A tyrosine on a helix, lying beside a β-strand, marked the site addressed on the target, an RNase H type-1 domain-containing protein from Bacillaceae. The binder was a 63-residue minibinder. All structures and outcomes described here were computed, and none was measured experimentally.

Target sequence: MLEVYTDAATKGNPGPSAIAIVWKKDKQQEVMTEAIGTYSNHEAEFYAVERALQLSIEYYPHEILSFRSDSKVVVDTIEKNYTGNAQFQPYLARITQLADAVPYFFIKWIPEKQNGQADKLARQTLKDM

Starting binder sequence: RIRDINMIFTQDDSDVEVRARMIYDPEVSDEVTVYVEADGVSLRFTAASFAEARAEILAYYFN

Predicted starting complex, target first:
Amino acid sequence: MLEVYTDAATKGNPGPSAIAIVWKKDKQQEVMTEAIGTYSNHEAEFYAVERALQLSIEYYPHEILSFRSDSKVVVDTIEKNYTGNAQFQPYLARITQLADAVPYFFIKWIPEKQNGQADKLARQTLKDM
Amino acid sequence: RIRDINMIFTQDDSDVEVRARMIYDPEVSDEVTVYVEADGVSLRFTAASFAEARAEILAYYFN
């Protein structure tokens, strides 16, 4: 089982944004960070999950994917497979399509204090913009 | 479609930090081109896929 941590940082709402993705299995860790342009807080968190799924399909095609996010909005939306928010709907649709392309996808909410590495990496990437 | 990705690879109990740029451009090649930098040394190789490129990095630096 591969653990996938995502987080986003945004200056303003909406504003310049960055994401971080951390893959962990056994003693191995792999990191991607990316400046992503202008997003609202919640959209950047959705985008981080979408991007992590895209990359996971390419790098880890046979792994069970266990995602962790400290965004309750993102986790609840994906678990319910529903949002009434038109701004979130395109992200949910793309995430669902990507999740169908992997053998197993799970997402779990975690407290912000348990997502510190992804948070720090996203904040640093935003600061370096 | 993923074409140009920068990754950092680390492992518990290892001081090595591997930075890899992986590029797939089907107009140039049907393979992934990988540029790796670790400990001040740069390497270049190709692999059939991103997953294979990853496996070669792990085997070379963290076996």

The binder's first strand initially paired with target K27 to V31, while its I5, M7, M22, F50 and A51 gathered around that tyrosine, target Y59. Each trial was compared with the baseline, the best design so far. Residues below are the binder's unless assigned to the target.

Trial 1 combined N6K+I8T+D12E. On the first strand, N6 had grazed target V31 and M32, and I8 had made a backbone hydrogen bond to target V31; D12, in the following loop, had held target K27. Predicted affinity fell. The backbone bonds survived, but Q11 lost its hydrogen bond to target Q28, a possible contributor.

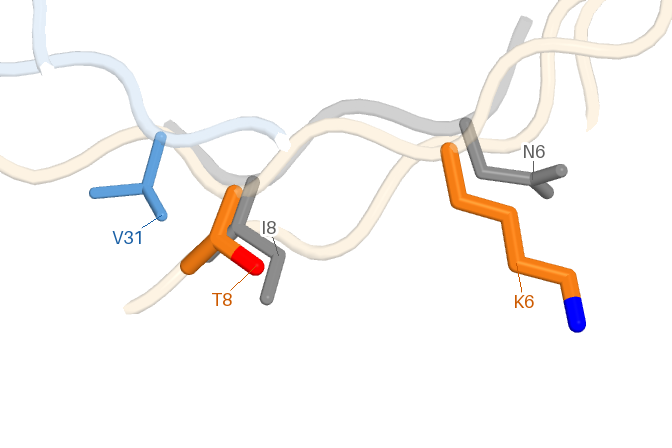
I8T and N6K near target V31, with old side chains gray, new ones orange and target residues blue. Throughout, dashed lines are the polar contacts of just the one model drawn; a bond that most other predictions lack is treated as absent in the text.

Trial 2 made I8T+T10A+Q11D along the paired strand, where T10 had hydrogen-bonded to target Q28 and Q29, and Q11 to target Q28. Computed binding went down sharply. Both bonds to target Q28 disappeared, and M7 left target W23 and Y59, although R3 gained a salt bridge to target E34. No single cause could be isolated.

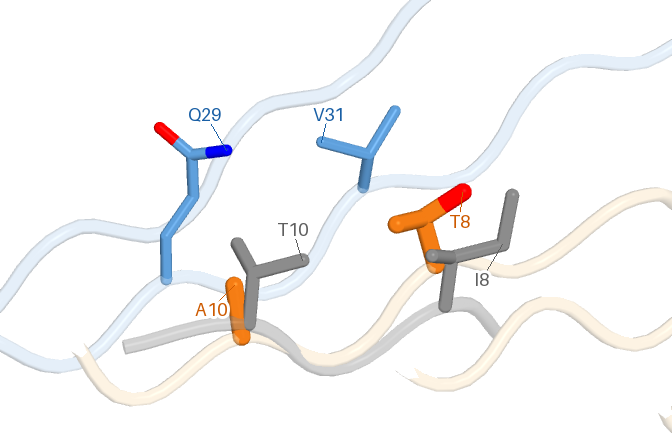
T10A and I8T with target Q29 and V31.

In trial 3, I8R+F50Y+A51S altered the strand residue opposite target V31 and two helix residues resting on target Y59. Predicted affinity decreased steeply, and the binder could not be placed reliably. All three side chains were more polar, but without dependable contacts the cause remained open.

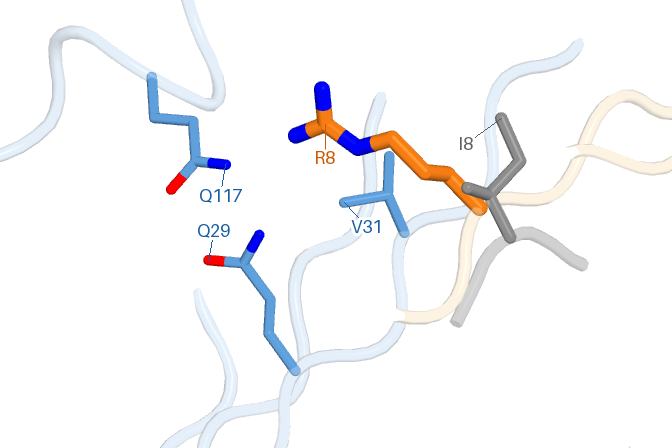
I8R with target Q29, V31 and Q117.

Trial 4 introduced M7V+T10N+M22Q. M7 had lain against target W23, M32 and Y59, T10 had bonded to the target strand, and M22, on the second strand, had touched target Y59. The set was predicted to diminish binding greatly, leaving no trustworthy complex. Shortening one methionine and making the other polar may have disrupted their hydrophobic cluster.

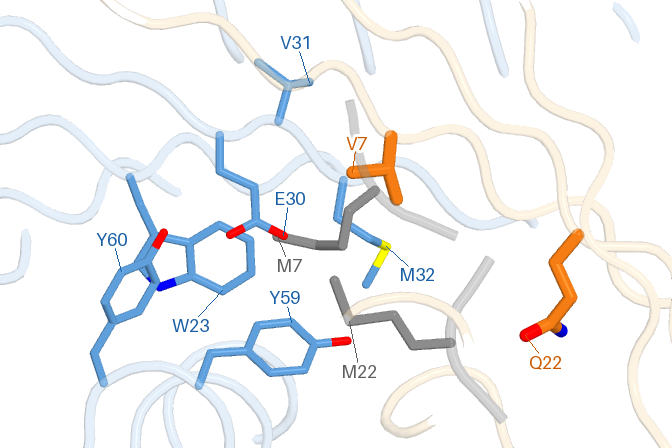
M7V and M22Q among target W23, M32, Y59 and Y60.

Trial 5 joined Q11D+D12E+A51S. Q11 and D12 had contacted target K27 and Q28, and A51 had packed against target Y59 and P61. Predicted affinity rose, and these edits entered the baseline. The S51 hydroxyl hydrogen-bonded to target E58, D11 rested on target Q28, and E12 kept its hold on target K27. R3 formed a salt bridge with target E34, despite nearing the like-charged target R51, while I5 and M7 left target Y59. The new polar contacts plausibly helped, although each edit had already appeared in a losing combination.

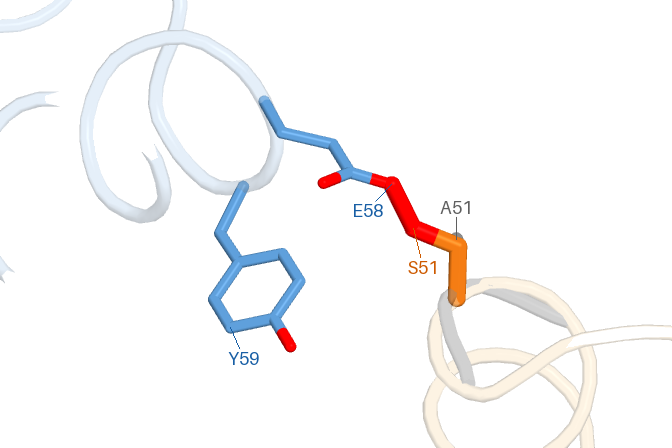
A51S with target E58 and Y59, the old binder overlaid on the new pose.

Trial 6 tested I5A+I8M+R54V. In the new baseline, I5 packed against target M32 and E34, and I8 against target V31; R54, on the helix, formed a salt bridge with target E30 and contacted target Y59 and Y60. Computed binding went far down, with no reliable placement. Valine could not supply the salt bridge, and alanine offered less packing surface, so either loss might have mattered.

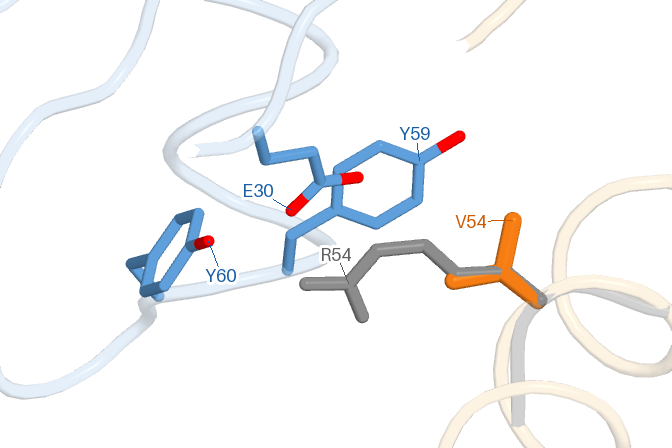
R54V with target E30, Y59 and Y60, the variant overlaid on the earlier design's pose.

Trial 7 applied I8T+F9Y+R54T to the residue on target V31 and the pair packed against target E30. A large decrease in predicted affinity followed, and the binding geometry was uncertain. Threonine, though polar, lacked arginine's reach and charge, which probably left the glutamate without its partner.

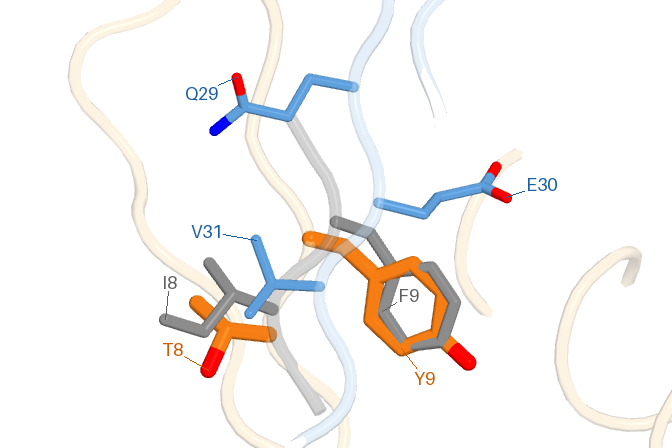
I8T and F9Y with target Q29, E30 and V31.

In trial 8, F9M+D11E+R54Y replaced that same pair around target E30, along with the aspartate on target Q28. Predicted affinity fell heavily, again without a credible complex. Tyrosine's bulk apparently could not stand in for a positive charge, although the accompanying edits clouded that inference.

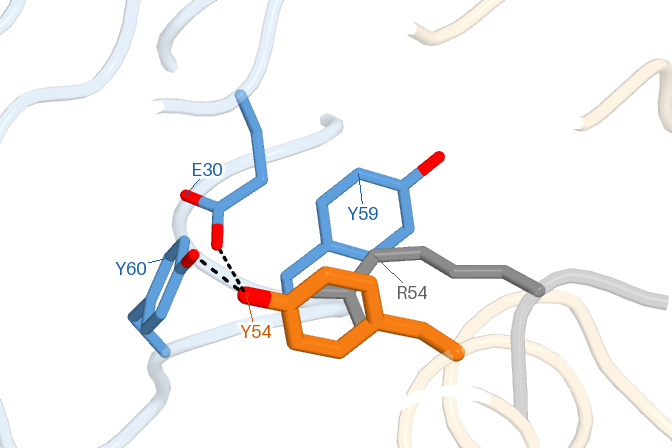
R54Y with target E30, Y59 and Y60.

Trial 9 made D4L+F9M+D11L, where the old strand residues had grazed target T33 and E34, packed on target E30 and touched target Q28, respectively. Computed binding went down markedly. M9 and L11 kept their partners and N6 gained a hydrogen bond to target T33, but M7 lost contact with target E30 and M32. Leucines may have suited these polar surroundings poorly.

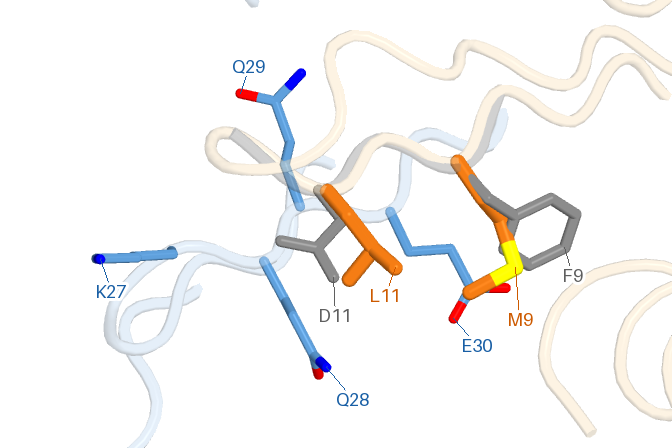
F9M and D11L along target K27, Q28, Q29 and E30.

Trial 10 combined N6R+T10A+D15G. N6 and T10 had made backbone hydrogen bonds to target T33 and Q29, whereas D15, on the second strand, had no persistent target contact. The combination was predicted to boost binding and became the baseline. R6 and A10 kept the same bonds, and G15 remained out of contact, so the contacts did not explain the gain.

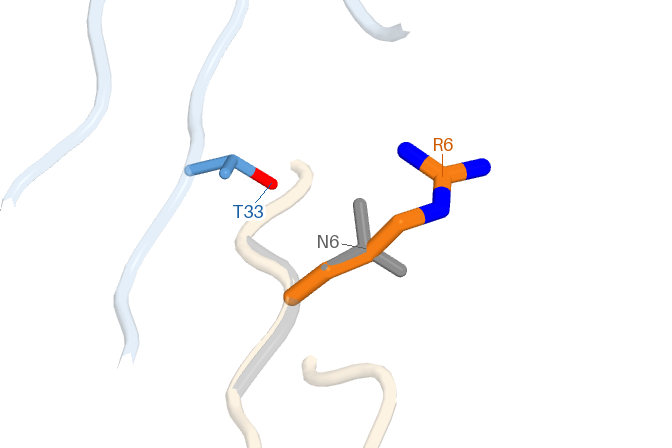
N6R beside target T33.

Trial 11 introduced R3E+D11M+E12L at charged residues that had engaged target E34, Q28 and K27, respectively. Predicted affinity decreased greatly. M11 and L12 preserved the local contacts, but E3 turned a salt bridge into a like-charge encounter with target E34. That repulsion, and the removal of acids near target K27, were likely liabilities.

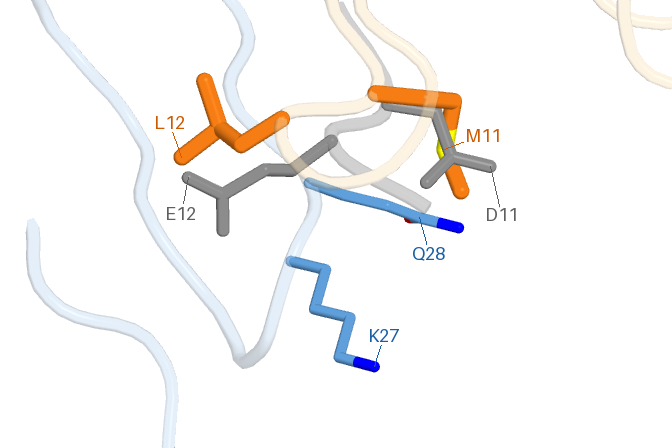
E12L and D11M with target K27 and Q28.

In trial 12, I5F+F9H+A10P changed the residues on target M32 and E34, on target E30, and opposite target Q29. Computed binding went down steeply. The binder shifted, H9 moved to target Q28, F5 made only glancing contact, and the backbone bonds to target Q29, V31 and T33 were lost. Proline lacks an amide hydrogen and probably broke the strand pairing, perhaps aided by the bulkier F5.

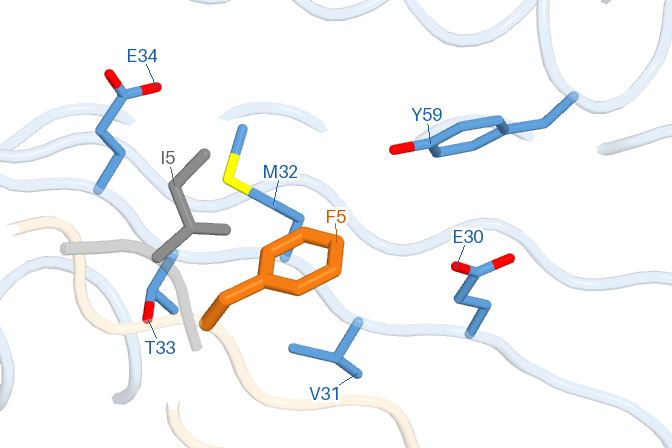
I5F with target E30 to E34 and Y59.

Trial 13 tested R3H+D4Y+A10H. R3 had paired with target E34, D4 had barely reached the target, and A10 had bonded to the backbone of target Q29. Predicted affinity fell. H10 kept that bond, Y4 remained peripheral, and R6 found a salt bridge to target D128. However, H3 made no lasting contact and M7 left target E30, losses that may have outweighed the new pair.

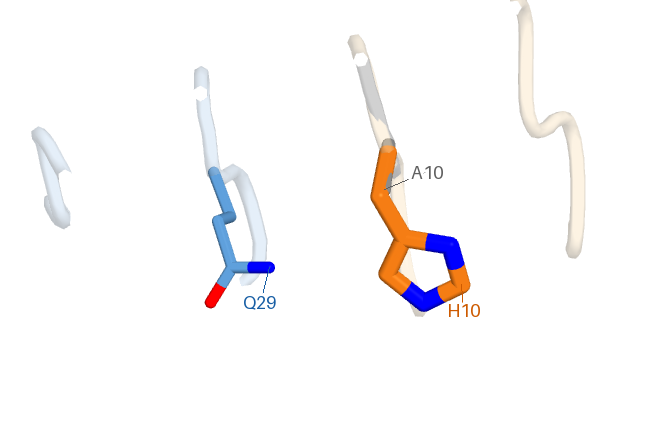
A10H opposite target Q29.

Trial 14 placed R6L+I8W+A10K at the positions whose backbones bonded to target T33, V31 and Q29. These edits were predicted to diminish binding. All three bonds persisted and W8 added packing against target Q29, but M7 lost target E30 and M32. Extra bulk on one face of the strand may have loosened packing on the other.

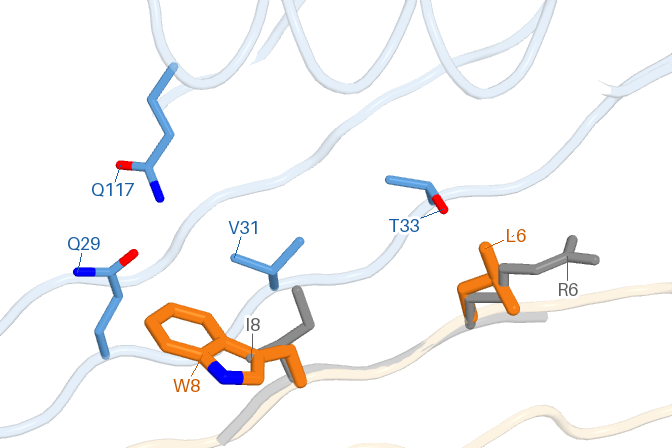
I8W and R6L with target Q29, V31, T33 and Q117.

Trial 15 comprised I8T+S51A+E52D. I8 had packed on target V31, S51 had hydrogen-bonded to target E58, and its helix neighbour E52 had no regular target partner. Predicted affinity decreased. T8 kept the backbone bond but lost the packing, and A51 only brushed target E58 and Y59. Either the lost hydrophobic contact or the missing hydroxyl could have been responsible.

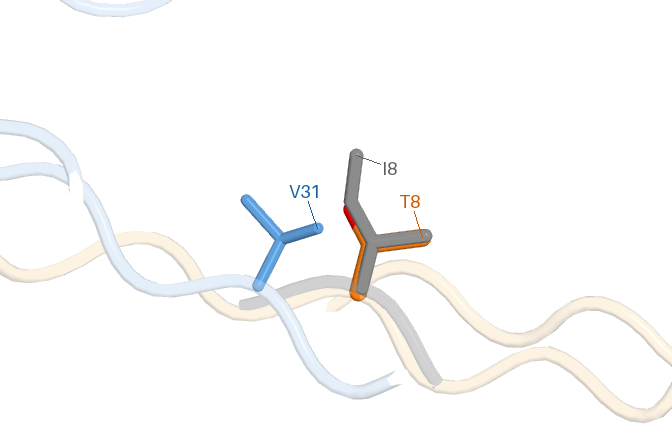
I8T beside target V31.

In trial 16, I5L+F9W+R54A altered the residue on target M32 and E34 and both of those flanking target E30. Computed binding went down substantially, and no dependable complex emerged. Removal of the R54 salt bridge was again a likely factor, though the larger ring at position 9 might also have fitted badly.

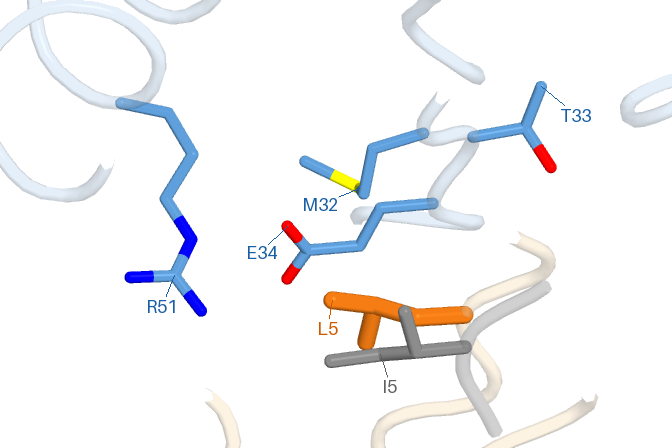
I5L with target M32, T33, E34 and R51.

Trial 17 made I5Y+S51K+R54F, replacing side chains that had contacted target M32, E58 and E30, respectively. Predicted affinity fell sharply, with the binder's position unresolved. A lysine near target E58 did not rescue the set, consistent with a need for positive charge specifically beside target E30.

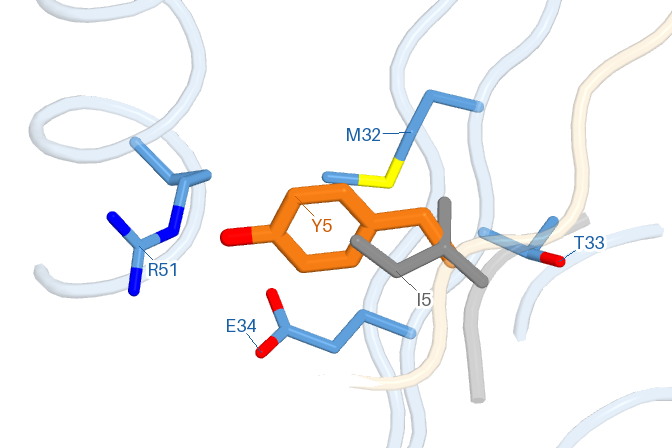
I5Y with target M32, T33, E34 and R51.

Trial 18 combined R3T+I5M+I8T, where R3 and I5 had both engaged target E34 and I8 had packed on target V31. The edits were predicted to diminish binding strongly. T3 lost the salt bridge, M5 touched only target M32, and T8 retained just its backbone bond. Weakening several side-chain contacts along one strand probably added up.

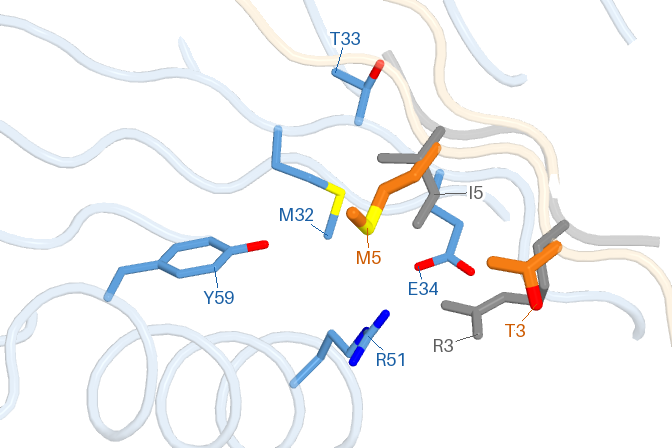
I5M and R3T with target M32, E34, R51 and Y59.

The best design overall came from trial 10 and carried N6R+T10A+Q11D+D12E+D15G+A51S. Its predicted affinity rose over that of the start, and its interface was modelled with confidence.

Final binder sequence: RIRDIRMIFADEDSGVEVRARMIYDPEVSDEVTVYVEADGVSLRFTAASFSEARAEILAYYFN

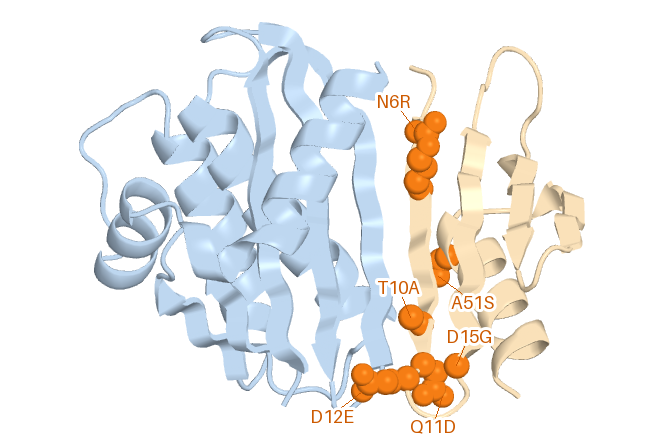
The final complex, with the target pale blue, the binder pale orange and side chains differing from the start as orange spheres.

The predictions favored a binder strand paired through positions 6, 8, 10 and 12 with the backbone of target T33, V31, Q29 and K27. They also favored complementary charges: R54 against target E30, R1 and R3 against target E34, and acids at positions 11 to 13 near target K27, with D13 forming the salt bridge. Hydrophobic packing came from I5 and M7 on target M32, I8 on target V31 and F9 on target E30, while a small hydroxyl at position 51 suited target E58.

The predictions disfavored every set that replaced R54, R3, I5, I8 or F9, and each R54 replacement came with the loss of a reliable complex. Proline within the paired strand, an acid facing target E34 and hydrophobic replacements at positions 11 and 12 likewise appeared best avoided. Because edits were always made in groups, these preferences remained inferences about individual positions.